A nanobody against a DUF4157 domain-containing protein

Let us begin with an aspartate. It sits in a loop of our target, a DUF4157 domain-containing protein from the Terrabacteria group, and offers a negative charge between a lysine and a leucine.

Here is the target: MQLRHVEKIAEDAGIGLKGIKIEIVRDAELIGKDLYGWADPKGNRILLYPDAFSSKENLVKTLGHERIHIYQTKTFGKPLAYEMLIEFEKGAYGSEDAWWEYFKRKGR

And here is the starting nanobody: QLQLVESGGGLVQAGGSMRLSCAASGTILINSMGWHRQAPGKQRELVAKIDYDRTKYDDSVKGRFTISRDNTKNTVYLQMNSLKVEDTAVYYCAAHDIDSSRGFYWGQGTQVTVSS

Structure prediction before any mutation:
Amino acid sequence: MQLRHVEKIAEDAGIGLKGIKIEIVRDAELIGKDLYGWADPKGNRILLYPDAFSSKENLVKTLGHERIHIYQTKTFGKPLAYEMLIEFEKGAYGSEDAWWEYFKRKGR
Amino acid sequence: QLQLVESGGGLVQAGGSMRLSCAASGTILINSMGWHRQAPGKQRELVAKIDYDRTKYDDSVKGRFTISRDNTKNTVYLQMNSLKVEDTAVYYCAAHDIDSSRGFYWGQGTQVTVSS
């Protein structure tokens, strides 16, 4: 099952998923559209779109990115203006290399 | 809920320029906006995408196309320069808002035809 594989990859990257529902979106029309993931602003749910699975790097970075959004939303609330949305995205994108580097070290 | 209103498009000679615009209606914050295109017999493919300050371009348009965004108007633009016959396609605006699990909202598309 793909979900159990996703959970193992998150564990190897140090991405905690306790209490978070992961949903895999299997919509072929989204392939190649450069859409990777979504964190529910109500918290506790992450969607993975098809392009997240184009490589292990993309999957790890997507999981980490959306996990940061779960933290941000729980801590600071949902963005209500573009200024806050921009700061959230800076934080999530800024985390991606670290999740991927940790994953690579684990796999050696 | 989210409606995308495209403008621009039409016929242009190779080497020419054209600007597409797409305005998103509603009060929803939009995470990413972009342009995709579909030529006859081909799949819809990404042309350009813009988040807040991050852009991505298909290799075939780098250096010729520029995507930009005005968050005060929820509008995305595509400036297309040095147009080639192979740029001929229906261009679709796409947006991904922060509240929706549905992935993209799509515009109805606008035809761009580049004649030699």

Numbering runs sequentially along each chain, not by an antibody scheme, and our aspartate is target D34. The binder meets it with K49 and K56 from CDR2. Binder CDR3 lies across target L35, W38 and Y49, while CDR1 and part of CDR2 cover a helical face running from target Y82 to Y93.

Every structure and outcome here comes from computational prediction, with nothing measured at the bench. We compare each candidate with the working design, meaning the best one so far.

1. We start with Y52K/I98V/S100G, which gives a far poorer predicted binder. In the starting design, Y52 in CDR2 rests against target I86, E89, K90 and Y93. In CDR3, binder I98 touches target L85 and makes a backbone hydrogen bond to target W38, while binder S100 only grazes the surface. The candidate cannot be placed reliably on the target. Losing the aromatic ring is a plausible cause, but we cannot separate the substitutions.

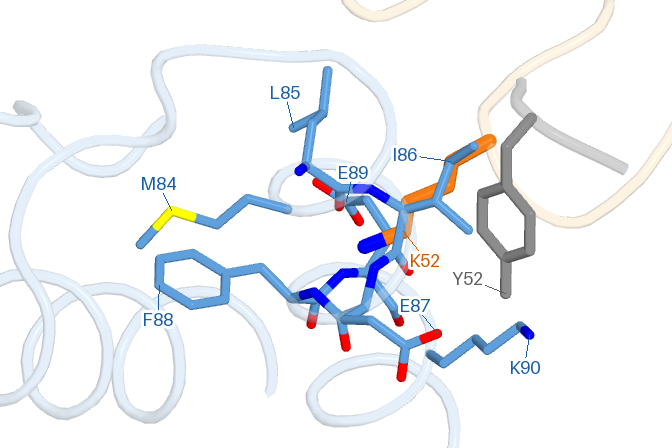
Y52K is overlaid on the earlier pose near target I86, E89 and K90, with the old side chain gray, the new one orange and target residues blue. The close-ups each come from a single predicted structure, whose polar contacts are dashed; the text follows the consensus of the predictions, so the two can differ.

2. With N31H, in CDR1, the modelled interaction gets stronger. The asparagine hardly reaches target L85 and E89, whereas the histidine forms a hydrogen bond to E89, probably helped by its longer reach. Binder I98 also gains contact with target K78, and binder S100 a backbone hydrogen bond to target W38. We carry H31 forward.

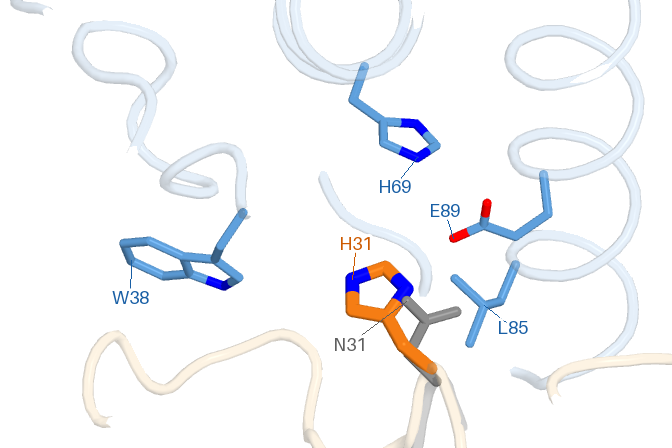
N31H is shown with target W38, H69, L85 and E89.

3. Next comes G103A, in CDR3, and the modelled interaction gets much weaker. The glycine only brushes target L35 and Y49, and with alanine there is no dependable pose to inspect. Perhaps the loop, in this particular sequence, needs glycine's small size or backbone freedom, but the contacts do not tell us.

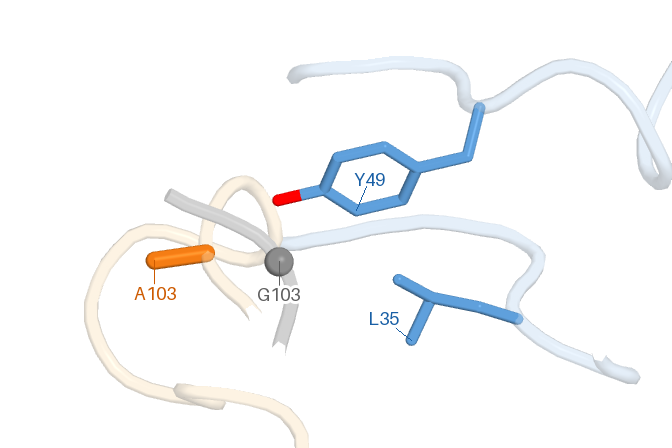
G103A is laid onto the earlier pose beside target L35 and Y49.

4. S101P, also in CDR3, makes a poorer predicted binder. Like serine, the proline lies against target W38 and keeps a backbone hydrogen bond to target Y49. Its neighbour, binder S100, however, loses its backbone bond to W38. Proline restricts the backbone, so it may be bending the loop unhelpfully.

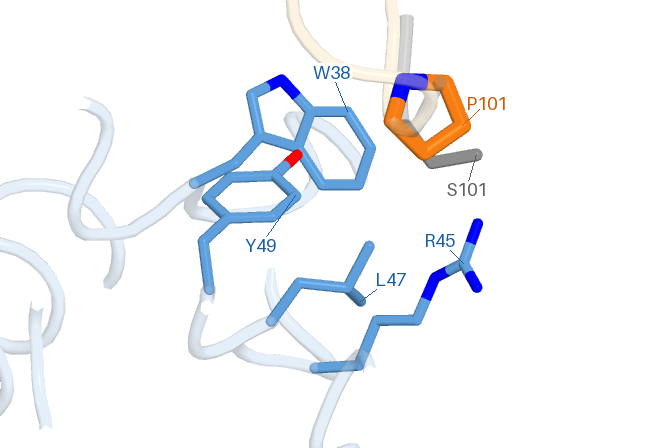
S101P appears among target W38, R45, L47 and Y49.

5. The combination H31N/G103A/F104Y leaves the modelled interaction about the same. Binder position 31 gives up its hydrogen bond to target E89, and binder A103 touches target L30. In CDR3, Y104 keeps the phenylalanine's contacts with target K33 and L35 and adds hydrogen bonds to the backbone of target K33 and D34. Gains and losses may cancel. Notice that A103 is tolerated in this company. The working design stays as it is.

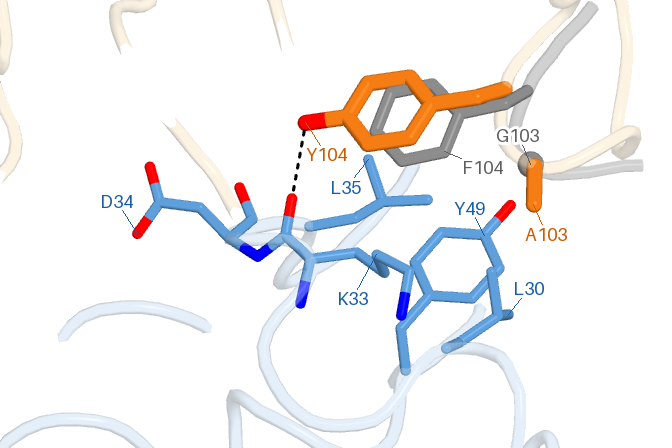
F104Y and G103A are drawn with target L30, K33, D34, L35 and Y49.

6. Now take H31N/S32I/F104Y, which is a better predicted binder. Binder Y104 again bonds to the backbone of target K33 and D34, something its hydroxyl allows and phenylalanine cannot offer. Binder N31 leans on target L85, with the bond to target E89 gone. In CDR1, I32 just reaches target L35, where serine has no steady contact, and binder I98 picks up target P79. No substitution is tested alone here, so the credit is shared, and all three enter the working design.

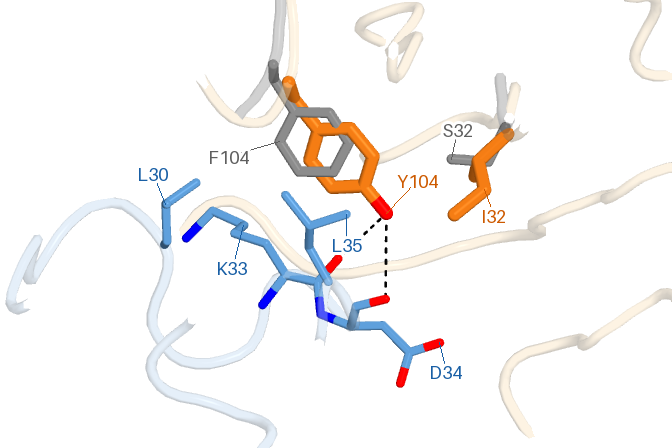
F104Y and S32I are seen alongside target L30, K33, D34 and L35.

7. On this new background, G103A leaves predicted binding essentially unchanged. The glycine here has a backbone hydrogen bond to target Y49. Alanine trades that for packing against target L30 and Y49, while binder W106 loses touch with target K33. Compare candidate 3: the cost of a substitution can depend on the surrounding sequence. We keep glycine.

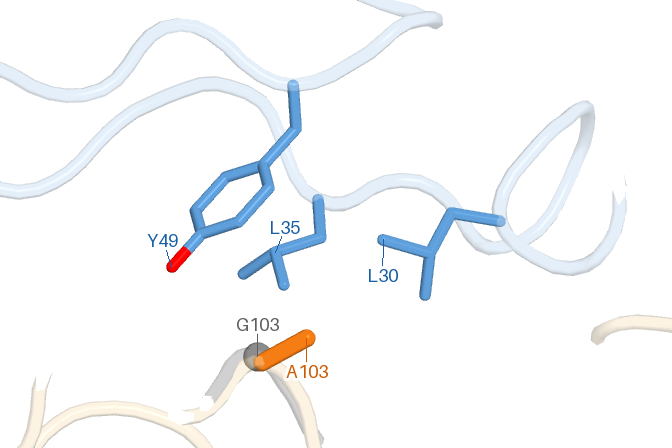
G103A is shown next to target L30, L35 and Y49.

8. With S100T, in CDR3, the modelled interaction holds roughly level. Serine makes a backbone hydrogen bond to target W38, and threonine merely skims that residue. The bond therefore seems dispensable here, which cautions us against blaming its loss alone for candidate 4. Serine stays.

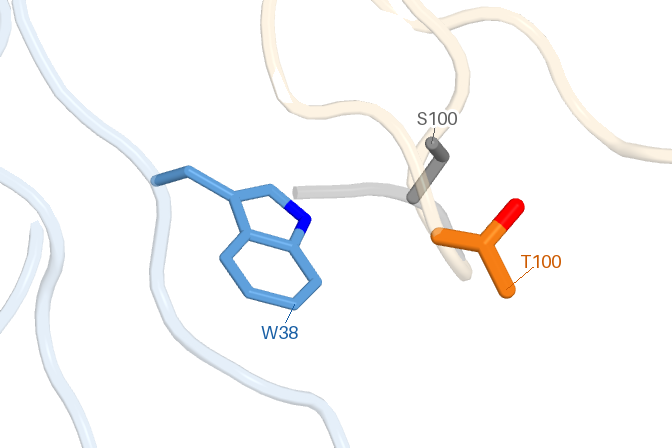
S100T is pictured with target W38.

9. K56D reverses a charge in CDR2, and the result is a much poorer predicted binder. The lysine lies along target D34 and forms a salt bridge with it. Aspartate removes that attraction and puts negative charge beside negative charge, which is the likely reason. A similar close approach between binder D51 and target E89 disappears, evidently without making up the difference.

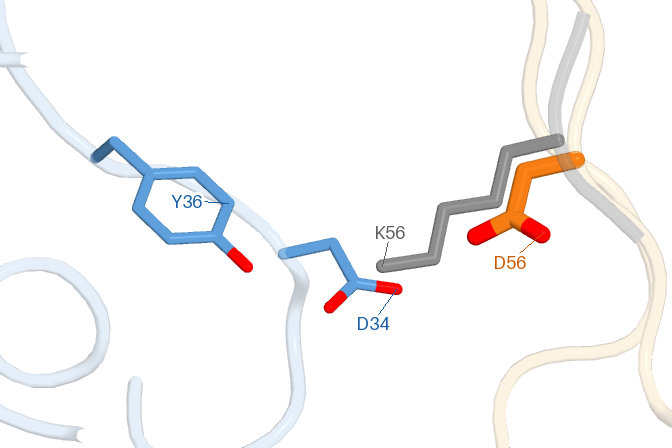
K56D is shown facing target D34 and Y36.

10. Back in CDR1, N31V makes the modelled interaction stronger. Asparagine contacts target L85, while valine fits against both L85 and E89. A compact nonpolar group plausibly suits the leucine and the carbon portion of the glutamate. The gain comes even though binder I98 leaves target L85 and binder S100 loses its backbone bond to target W38. V31 joins the working design.

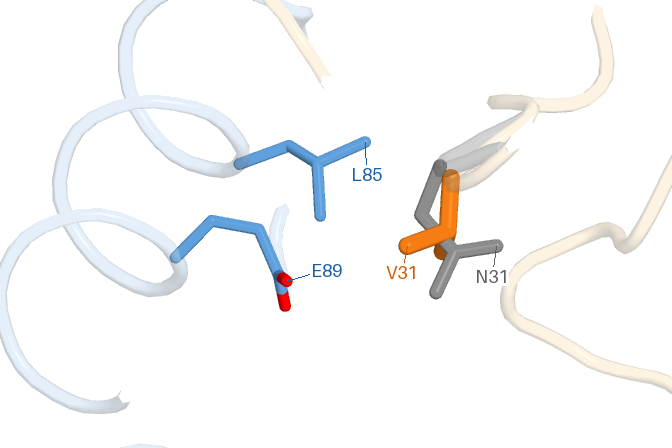
N31V appears beside target L85 and E89.

11. With H96R, in CDR3, the modelled interaction becomes far weaker. Histidine nestles against target L35 and W38, and arginine exchanges that packing for a hydrogen bond to the backbone of target G37. Binder R44 also lets go of target K33, and binder V31 of target E89. Hydrogen bonds gained by binder S100 and Y104 do not compensate. This hydrophobic patch appears to prefer a compact ring to a long, charged chain.

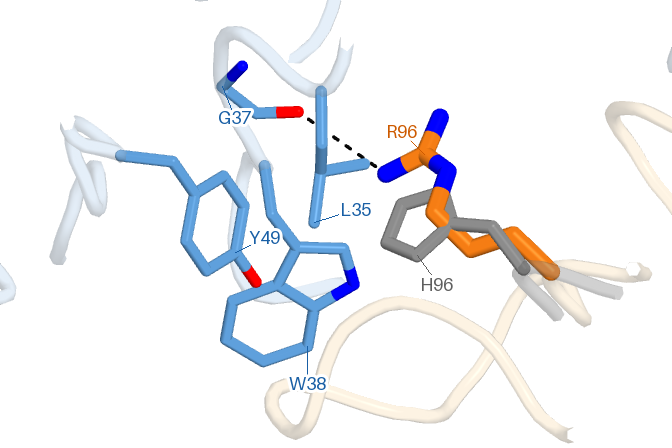
H96R is drawn among target L35, G37, W38 and Y49.

12. I32M/D51I/D97F alters all three CDRs and yields a far poorer predicted binder. In the working design, binder D51 contacts target E89, despite their like charges, and hydrogen-bonds to target Y93. Binder I32 and D97 make only glancing contact, with target L35 and W38 respectively. Isoleucine cannot supply the aspartate's hydrogen bond, but no trustworthy pose emerges, and any of the substitutions could be responsible.

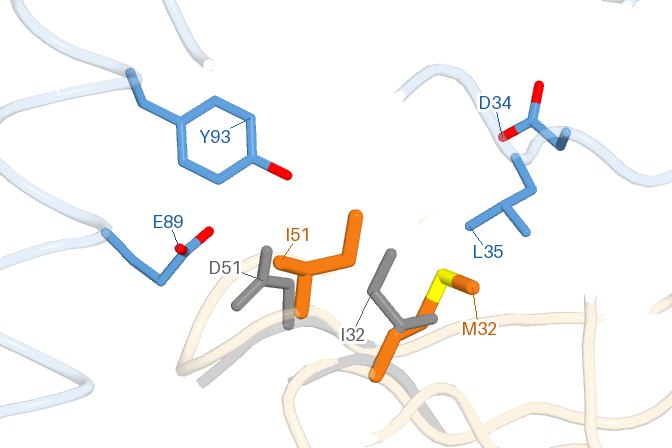
D51I and I32M are superimposed on the earlier pose with target D34, L35, E89 and Y93.

13. When we turn to S101L, the modelled interaction gets much weaker. Leucine preserves the CDR3 serine's contact with target W38 and its backbone bond to target Y49, and also reaches target D40 and L47. Binder S100 regains its bond to W38, while binder V31 loses target E89. The contacts do not readily explain so large a drop, although crowding a charged aspartate with a greasy side chain may contribute.

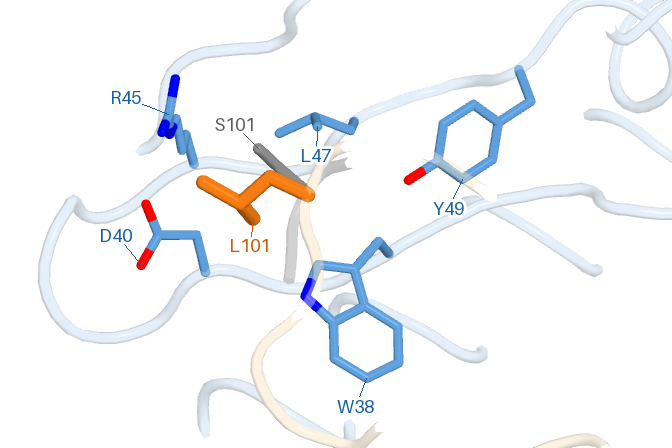
S101L is shown with target W38, D40, R45, L47 and Y49.

14. K56Y puts an aromatic ring in CDR2, and this candidate is a far poorer predicted binder. The salt bridge to target D34 is gone, and tyrosine scarcely meets that residue. Binder R44 loses its hold on target K33, as does binder V31 on target E89. Since tyrosine is neutral, we can infer that losing the lysine is costly even without added repulsion.

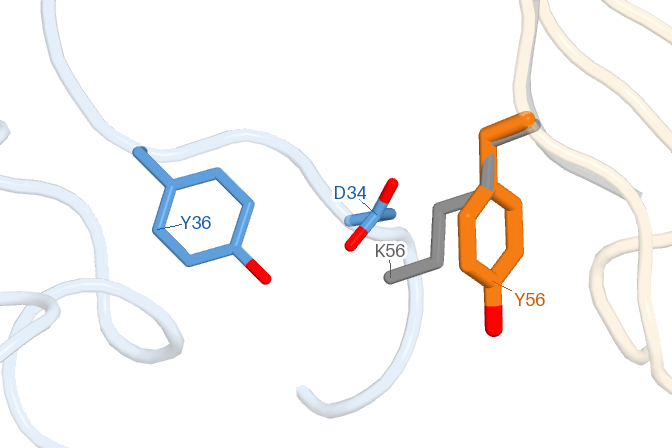
K56Y is pictured near target D34 and Y36.

15. V31F, in CDR1, greatly weakens the modelled interaction. Valine sits against target L85 and E89, whereas the phenylalanine candidate has no reliable placement. Histidine and valine each improve on asparagine here, so the likeliest reading is that the larger phenyl ring exceeds the available room.

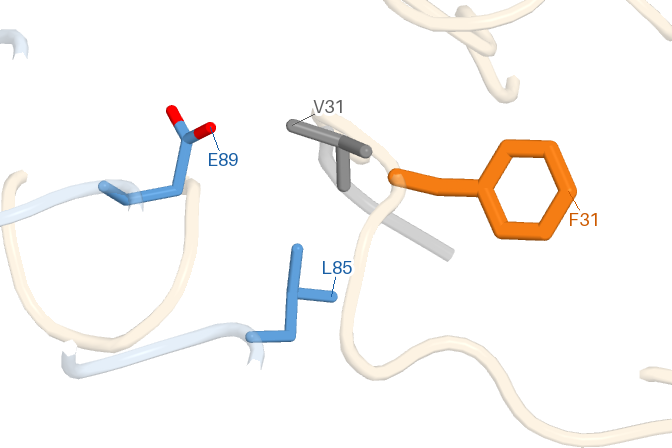
V31F is laid over the earlier pose next to target L85 and E89.

16. With K56E we get a much poorer predicted binder. Glutamate cannot replace the lysine's salt bridge to target D34 and would be expected to repel it. The pose is too uncertain to show this directly, but the outcome agrees with those for aspartate and tyrosine, which also remove the positive charge.

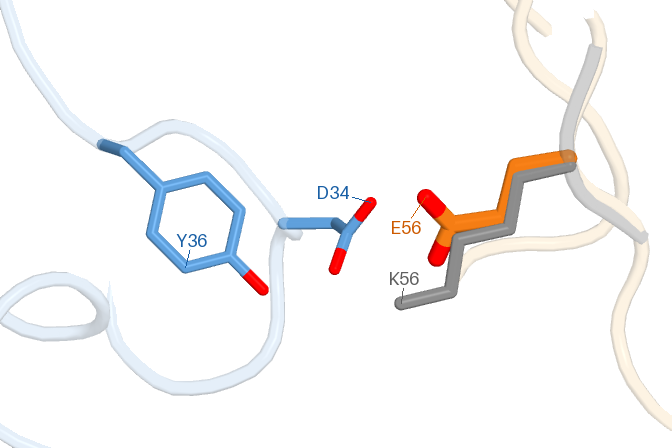
K56E is overlaid on the earlier pose beside target D34 and Y36.

The best design overall is candidate 10, which differs from the start by N31V/S32I/F104Y. It is a far better predicted binder than the starting nanobody, and its interface is modelled with confidence.

Its sequence is: QLQLVESGGGLVQAGGSMRLSCAASGTILIVIMGWHRQAPGKQRELVAKIDYDRTKYDDSVKGRFTISRDNTKNTVYLQMNSLKVEDTAVYYCAAHDIDSSRGYYWGQGTQVTVSS

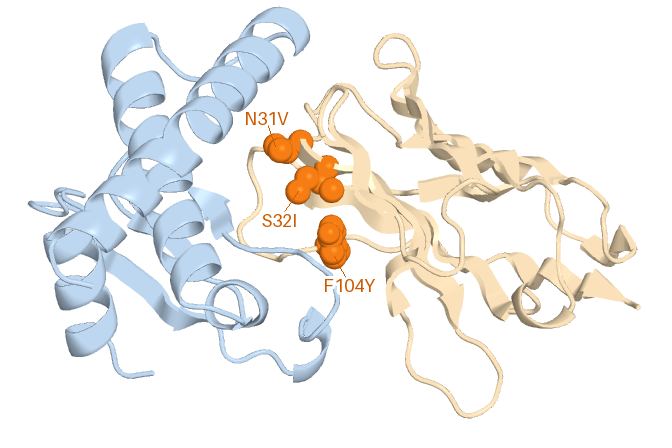
The whole final complex has the target in pale blue and the binder in pale orange, with the side chains that differ from the start as orange spheres.

So what does this target want from a binder? At target D34, the predictions favor positive charge. Binder K49 and K56 both form salt bridges there, and every replacement tried for K56 is very costly. Beside them, they favor designs with tyrosine at binder position 104, whose ring covers target K33 and L35 while its hydroxyl can reach the loop's backbone. That gain comes together with I32 and a change at binder position 31, so its source remains unresolved.

On the helical face, the predictions favor a compact nonpolar side chain, valine, at binder position 31, against target L85 and E89. Binder L29, D51 and Y52 also carry this face in the model, though none is tested alone. Around target L35, W38 and Y49, they favor keeping binder H96 and a small residue, serine, at binder position 101.

The things to avoid in the binder, by these predictions, are an acidic residue or tyrosine at 56, phenylalanine at 31, arginine at 96, and proline or leucine at 101. Glycine is the safer choice at 103, where alanine is tolerated only in some backgrounds.